Sequence changes in a minibinder against bacterial threonylcarbamoyl-AMP synthase

The target is threonylcarbamoyl-AMP synthase from Bacteria, an enzyme that helps make a modified nucleoside found in transfer RNA. All structures and binding effects described here are computed, not measured.

Target sequence: MISRHTLRRATGVLAAGGVIAYPTEGVFGLGCLPGNAAAVQRILEMKNRNSNLGFILVASSIDQLLPYIGQLGDKPLARLLAREKLPVTWVVAASAEAPRWITGDRDTIAVRISRHPIVRALCEAADSALVSTSANISGRPPASSRLAVQRMFGGLVDMITPGETGGLGGPTELRDADTGKLLRAGPKK

The site combines greasy and acidic surface. Target residues Ile62, Leu66, Leu77, Ala78 and Leu81 offer hydrophobic contacts, Asp63, Asp74, Glu97, Glu124 and Asp127 carry negative charge, and Gln71 and its neighbours form a polar loop.

The binder is a minibinder of 65 residues.

Starting sequence: LEFLFENYDFSPEQKEVLEKVYRYVRHLPQYVKLIPVLFKVLPEEEAMPILRRLLRRLERREAAQ

Two binder helices face the target: helix 3, which includes residues 30 to 41, and helix 4, which includes residues 46 to 61, with Leu42 in the loop between them. In the starting model, binder Tyr31, Leu34 and Val37 cover target Leu66 and Leu77, while Lys40 pairs with Asp74. On helix 4, Ile50 packs against Ile62, Arg53 and Arg57 engage Asp63, and Arg57 and Arg60 reach Asp127. Each candidate below carries several substitutions and is compared with the best design so far, the baseline.

The first candidate combines K33R on helix 3 with P49E on helix 4. Its predicted binding is stronger, and it becomes the baseline. Lys33 only grazes target Gln71, whereas Arg33 packs against it, perhaps because arginine is larger. Residue 49 has no steady target contact in either form. Elsewhere, Arg53 gains a salt bridge with Glu124, while Lys40 loses its own with Asp74.

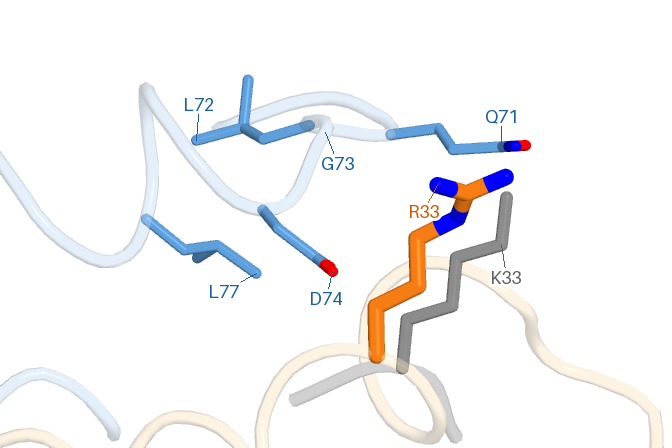
Close-up of K33R, with the old side chain in gray, the new one in orange and target residues Gln71, Leu72, Gly73, Asp74 and Leu77 in blue. Only one of the repeated predictions is pictured each time, with dashes for its possible hydrogen bonds; the description keeps to bonds found in a majority of the models.

The next candidate carries L34S, L42F and R57Y. It is predicted to bind far more weakly, and the baseline stays. There, Leu34 packs on target Ile62, Leu66 and Leu77, Leu42 lightly meets Leu81 and Arg83, and Arg57 forms salt bridges with Asp63 and Asp127. The new model is too uncertain to show what replaces these contacts. Serine is small and polar, and tyrosine lacks arginine's charge, so both plausibly fit their surroundings less well.

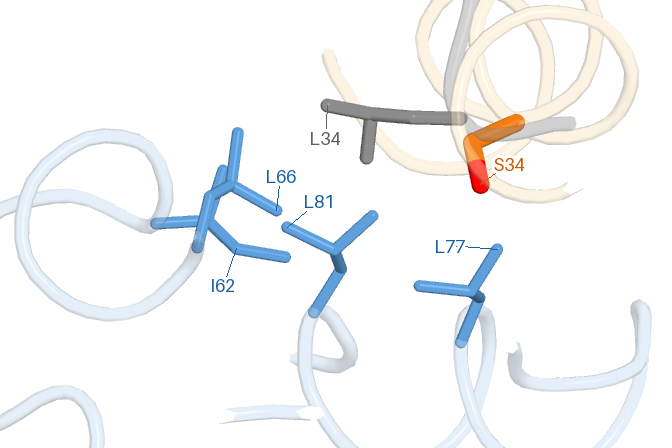
L34S laid onto the earlier design's pose, with target residues Ile62, Leu66, Leu77 and Leu81.

A candidate with L34V, I50V and R57F follows. It underperforms the baseline by a wide margin in silico and is set aside. Val34 keeps Leu77 but loses Ile62 and Leu66, Val50 only brushes Ile62, and Phe57 makes slight contact with Asp63 and Pro67 in place of the salt bridges. The shared theme may be lost reach and lost charge, since valine is smaller than leucine or isoleucine and phenylalanine is neutral.

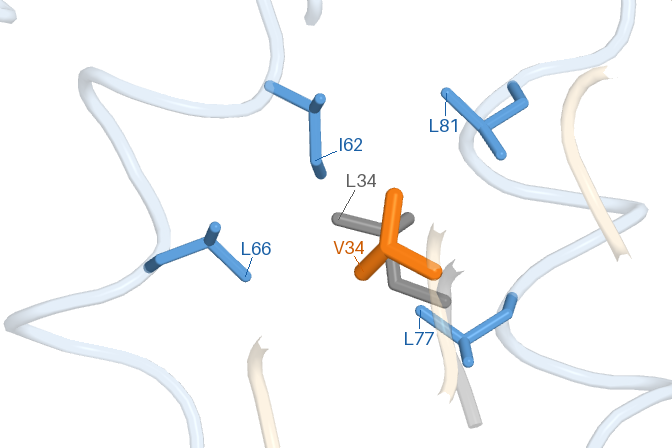
Close-up of L34V, with target residues Ile62, Leu66, Leu77 and Leu81.

Y31W, R33F and E46V come together in the next candidate. Predicted binding is much weaker, so the baseline is unchanged. Trp31 still packs on target Leu66 and adds a hydrogen bond to its backbone, and Phe33 packs on Gln71 and Leu72. Val46, however, cannot replace the salt bridge between Glu46 and target Arg83, being uncharged. Leu34 also loses Ile62. The contacts gained at 31 and 33 leave the size of the drop only partly explained.

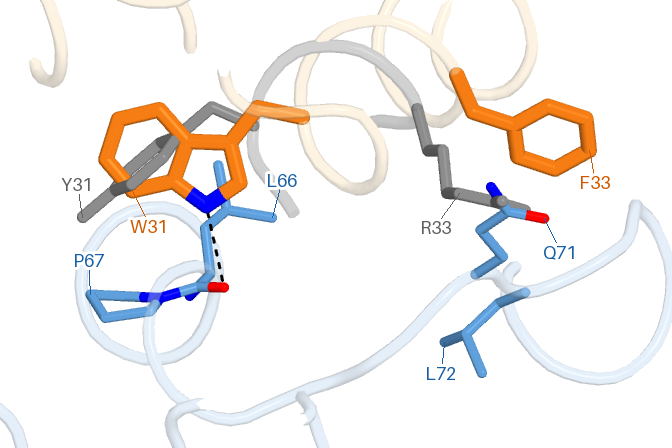
Close-up of Y31W and R33F, with the old binder laid onto the new pose and target residues Leu66, Pro67, Gln71 and Leu72.

Another candidate brings Q30V, L38M and R57H. It is predicted to bind more weakly than the baseline, which is kept. Val30 swaps firm packing on target Gln71 for light touches across several residues, while Met38 still packs on Leu81. His57 only grazes Asp127, where Arg57 pairs with both Asp63 and Asp127. Arg53 also loses Ser61 and Glu124. Weaker charge pairing is a likely contributor, though the three substitutions cannot be separated.

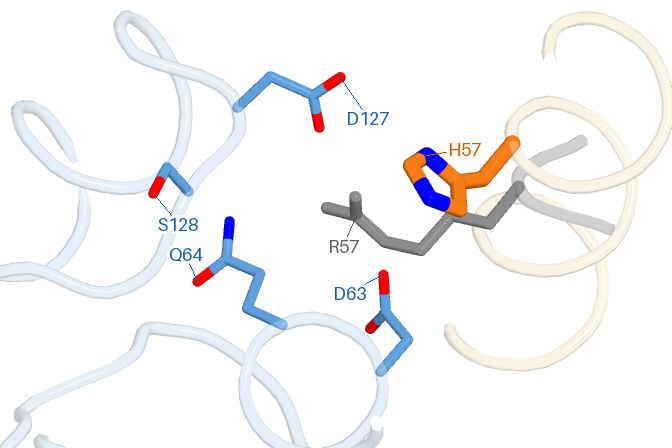
Close-up of R57H, with target residues Asp63, Gln64, Asp127 and Ser128.

L34F, L38K and E46D make up the following candidate. In silico it falls far short of the baseline, which remains in place. In that baseline, Leu34 and Leu38 pack on the hydrophobic patch, Leu38 against target Leu81, and Glu46 pairs with Arg83. No reliable placement emerges for the new side chains. A charged lysine beside Leu81 is a plausible liability, but the contacts cannot confirm it.

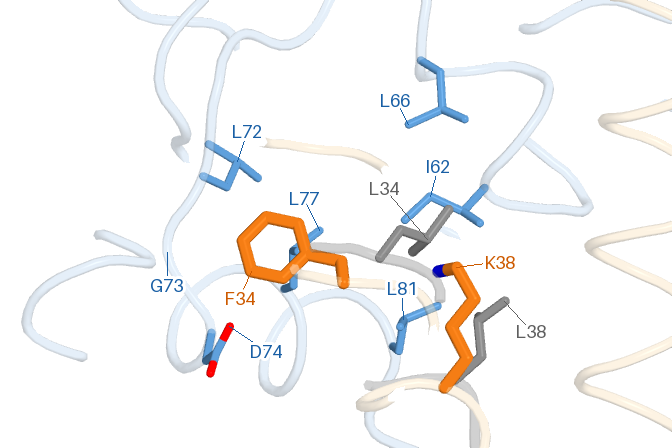
L34F and L38K laid onto the earlier design's pose, with target residues Ile62, Leu66, Leu72, Gly73, Asp74, Leu77 and Leu81.

The next candidate pairs L42F in the loop with R53S on helix 4. It is predicted to bind far more weakly and is not carried forward. Arg53 in the baseline hydrogen-bonds to target Ser61 and forms salt bridges with Asp63 and Glu124. Serine is short and neutral, so it cannot supply that pairing. The modelled pose is too unsure to reveal more, including what Phe42 does near Leu81.

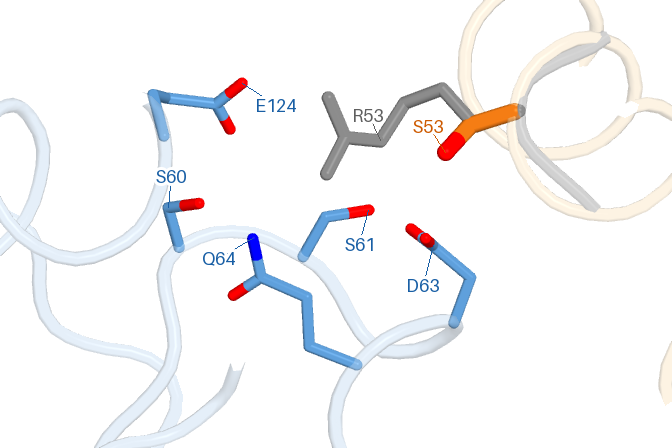
R53S laid onto the earlier design's pose, with target residues Ser60, Ser61, Asp63, Gln64 and Glu124.

E19R on helix 2, Y31E on helix 3 and E62A on helix 4 are tested together. The candidate underperforms the baseline in silico, and the baseline stands. Residues 19 and 62 have no steady target contact before or after. Tyr31 packs on target Leu66, but Glu31 merely grazes it, as might be expected of a charged side chain facing a greasy one. New hydrogen bonds from Gln30 to the backbone of Gly70 and Leu72 do not offset the loss.

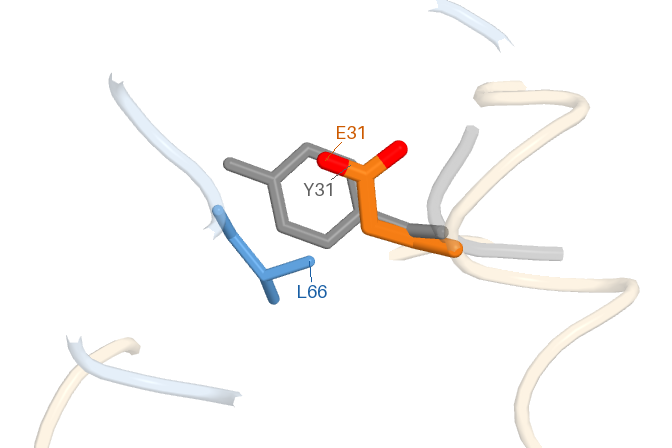
Close-up of Y31E, with target residue Leu66.

A triple tyrosine candidate carries R33Y, R53Y and R57Y. Its predicted binding is far weaker, and the baseline is retained. The three arginines respectively pack on target Gln71, pair with Asp63 and Glu124, and pair with Asp63 and Asp127. The model places none of the tyrosines dependably. Removing three positive charges opposite an acidic surface is a reasonable explanation for the drop.

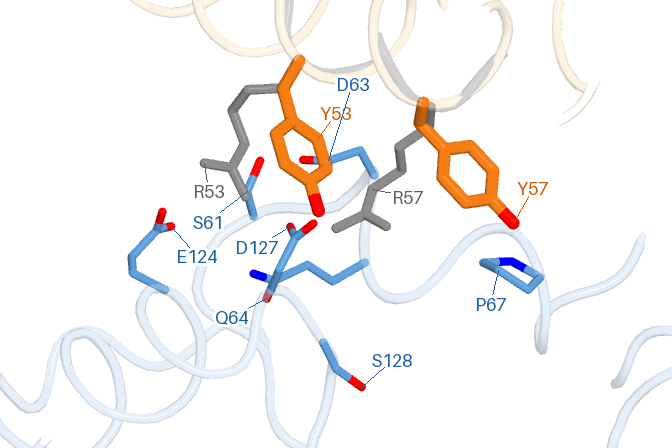
R53Y and R57Y laid onto the earlier design's pose, with target residues Ser61, Asp63, Gln64, Pro67, Glu124, Asp127 and Ser128.

R53T and L54A, neighbours on helix 4, form the next candidate. It is predicted to bind much more weakly, leaving the baseline as it was. Thr53 has no steady target contact, and Ala54 lightly touches Asp63 where Leu54 packs on Leu66. Both new side chains are smaller, which probably costs contact. Lys40 regains its salt bridge with Asp74, but Arg60 loses the one with Asp127.

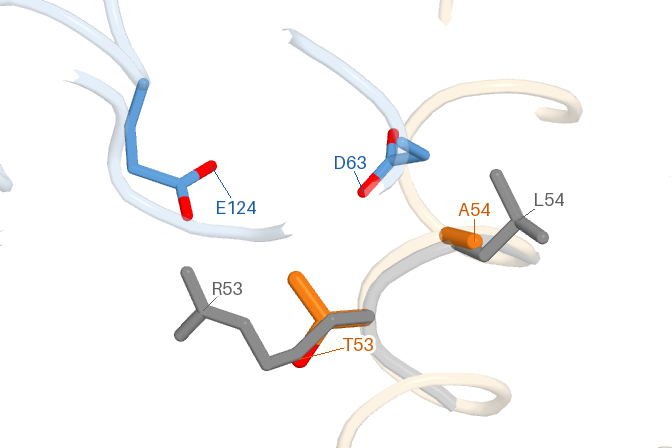
Close-up of R53T and L54A, with the old binder laid onto the new pose and target residues Asp63 and Glu124.

L42E and I50L appear together in another candidate. Against the baseline, predicted binding is far weaker, and neither substitution is kept. Glu42 retains only a light touch on target Leu81, a poor match for a charged side chain. Leu50 packs on Ile62 just as Ile50 does, and Gln30 loses its packing on Gln71. These modest changes do not fully account for so large a drop.

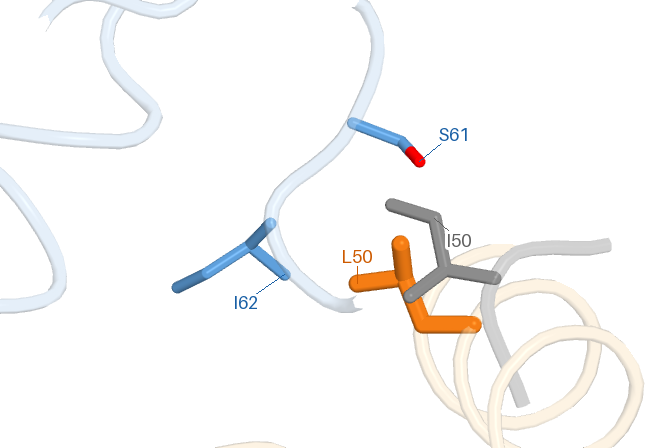
Close-up of I50L, with target residues Ser61 and Ile62.

The following candidate joins I50L to R57L. It does far worse than the baseline in silico and is dropped. Ile50 normally packs on target Ile62, and Arg57 pairs with Asp63 and Asp127. The contacts of the new leucines cannot be read with any confidence. Leucine has no charge to offer the two aspartates, which may explain part of the effect.

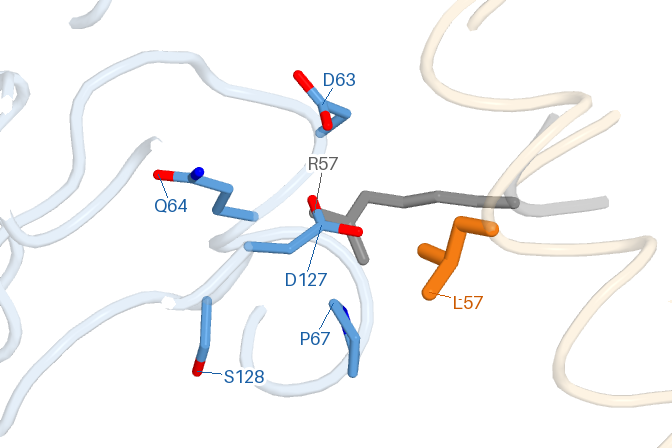
Close-up of R57L, with target residues Asp63, Gln64, Pro67, Asp127 and Ser128.

L38V, L42I and L54I reshape three hydrophobic positions at once. The candidate is predicted to bind far more weakly, and the baseline holds. Val38 and Ile42 both meet target Leu81 only lightly, and valine's smaller size may matter at 38. Ile54 packs on Asp63 instead of Leu66. Gln30 and Arg53 also lose packing, on Gln71 and Asp63, so no single substitution can be blamed.

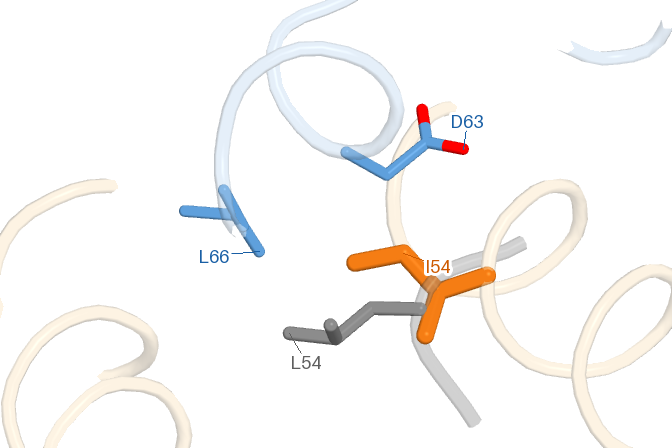
Close-up of L54I, with target residues Asp63 and Leu66.

Y31M and R57W are combined next. Predicted binding is weaker, and the baseline is not replaced. Met31 still packs on target Leu66, but Trp57 packs on Pro67 and gives up both salt bridges, as a neutral side chain must. The whole pose shifts: Leu38 and Val41 move from Leu81 to Leu77, Leu34 loses Ile62, and Gln30 gains a hydrogen bond to Ser95.

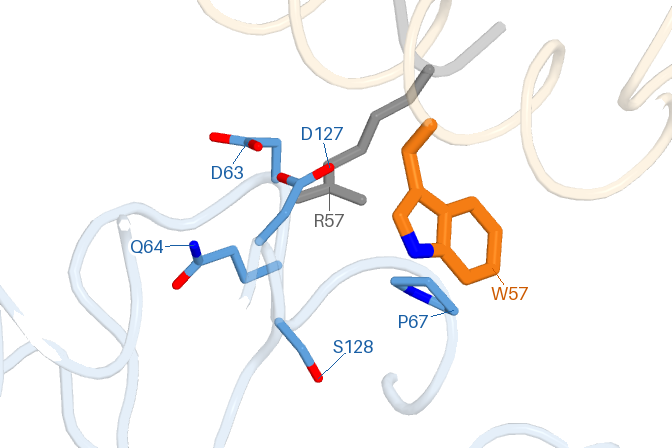
Close-up of R57W, with target residues Asp63, Gln64, Pro67, Asp127 and Ser128.

A candidate with R33L and R57Q comes after it. It underperforms the baseline in silico, so both arginines stay. Leu33 still packs on target Gln71, whereas Gln57 only brushes Asp63. Glutamine is polar but uncharged, so it cannot restore the salt bridges. Arg53 also loses Ser61 packing and its bridge to Glu124.

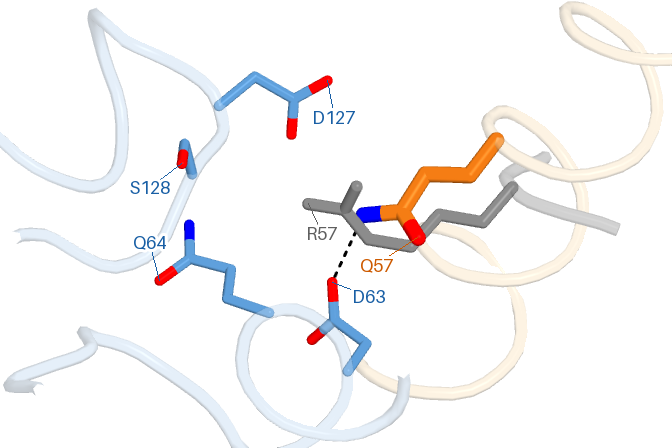
Close-up of R57Q, with target residues Asp63, Gln64, Asp127 and Ser128.

Q30N and R57Y make up the next candidate. It is predicted to bind far more weakly, and the baseline is kept. Asn30 packs on target Gly70 and Gln71, so contact there is not lost. Tyr57 merely skims Pro67, with none of arginine's pairing to Asp63 and Asp127. The missing charge is the clearer suspect, although the pair is not tested separately.

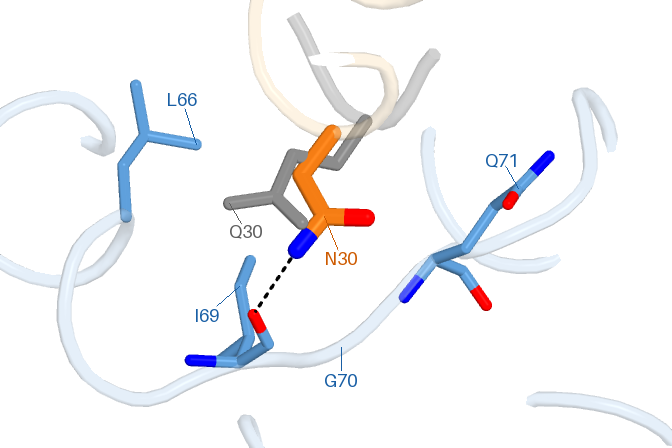
Close-up of Q30N, with target residues Leu66, Ile69, Gly70 and Gln71.

L34Q on helix 3 and L54I on helix 4 are tried together. Predicted binding is stronger, and this candidate becomes the baseline. Gln34 leaves the hydrophobic contacts of Leu34, packs on target Gln71 and Leu72, and hydrogen-bonds to the backbone of Leu72; its polarity plausibly suits this loop. Ile54 packs on both Asp63 and Leu66. Leu38 and Val41 turn from Leu81 to Leu77, and Gln30 loses Gln71.

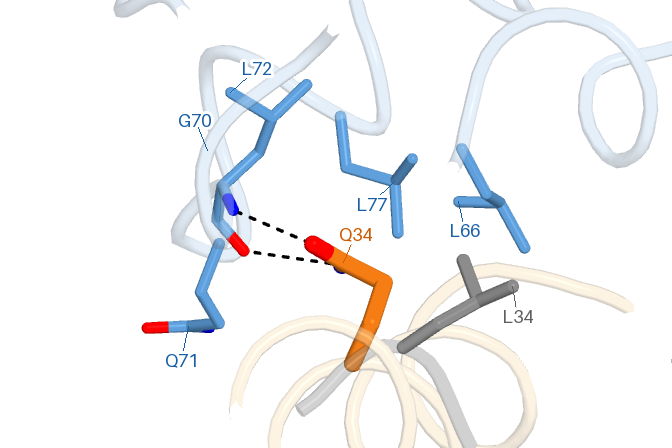
Close-up of L34Q, with the old binder laid onto the new pose and target residues Leu66, Gly70, Gln71, Leu72 and Leu77.

Y31V, R33K and R57H are introduced on this new baseline. The candidate outperforms it in silico and is carried forward. Val31 keeps the packing on target Leu66, and Lys33 keeps that on Gln71. His57 gives up the salt bridges but packs on and hydrogen-bonds to Asp127, a polar contact that may partly compensate. Gln30 gains packing on Gly70, Gln71 and Ser95, while Ile54 loses Leu66. The gain belongs to the set, not to any one substitution.

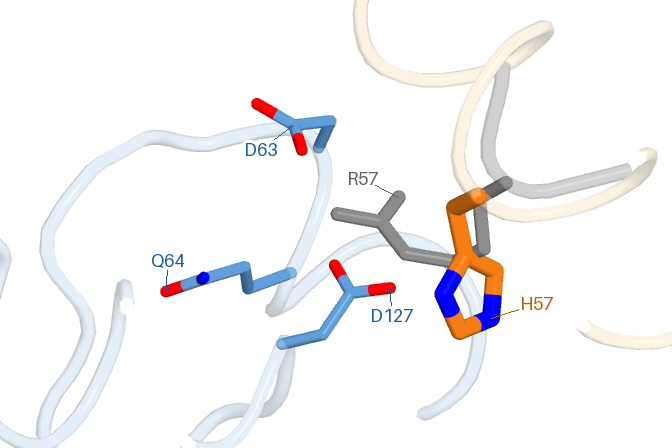
Close-up of R57H, with target residues Asp63, Gln64 and Asp127.

This last candidate is the overall best, with predicted binding far stronger than that of the starting design. It differs from the start by Y31V, L34Q, P49E, L54I and R57H; residue 33 is lysine again.

Final sequence: LEFLFENYDFSPEQKEVLEKVYRYVRHLPQVVKQIPVLFKVLPEEEAMEILRRILRHLERREAAQ

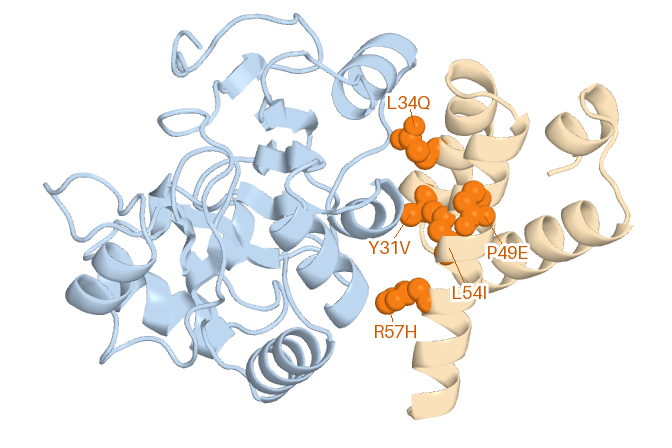
The whole final complex, with the target in pale blue, the binder in pale orange and the side chains that differ from the start as orange spheres.

Overall, the predictions favor a binder that matches each part of this mixed surface. Along helix 3, Val31, Val37, Leu38 and Val41 supply hydrophobic side chains to target Ile62, Leu66 and Leu77. At 31, glutamate loses firm contact, yet tryptophan and methionine keep it in weaker candidates, so packing alone is not enough. Methionine, lysine and valine at 38 all occur in weaker candidates, as do phenylalanine, glutamate and isoleucine at 42. Near the polar loop, the predictions favor glutamine at 30 and 34 and a positively charged residue at 33, where both lysine and arginine appear in improved designs.

On helix 4, Arg53 is best kept for Ser61, Asp63 and Glu124: serine, threonine and tyrosine there all accompany large predicted losses. Ile50 suits Ile62, and neither valine nor leucine appears in an improved design. Isoleucine at 54 has a mixed record, so its value seems to depend on its surroundings. The same holds for histidine at 57, which appears in one weaker and one stronger candidate; phenylalanine, tyrosine, tryptophan, leucine and glutamine there appear only in weaker ones. Lys40 and Arg60, never altered, pair with Asp74 and Asp127 in the final model. The main things to avoid are uncharged replacements for Arg53 and charged side chains against the leucines. Because substitutions are always tested in groups, these preferences remain tentative for any single position.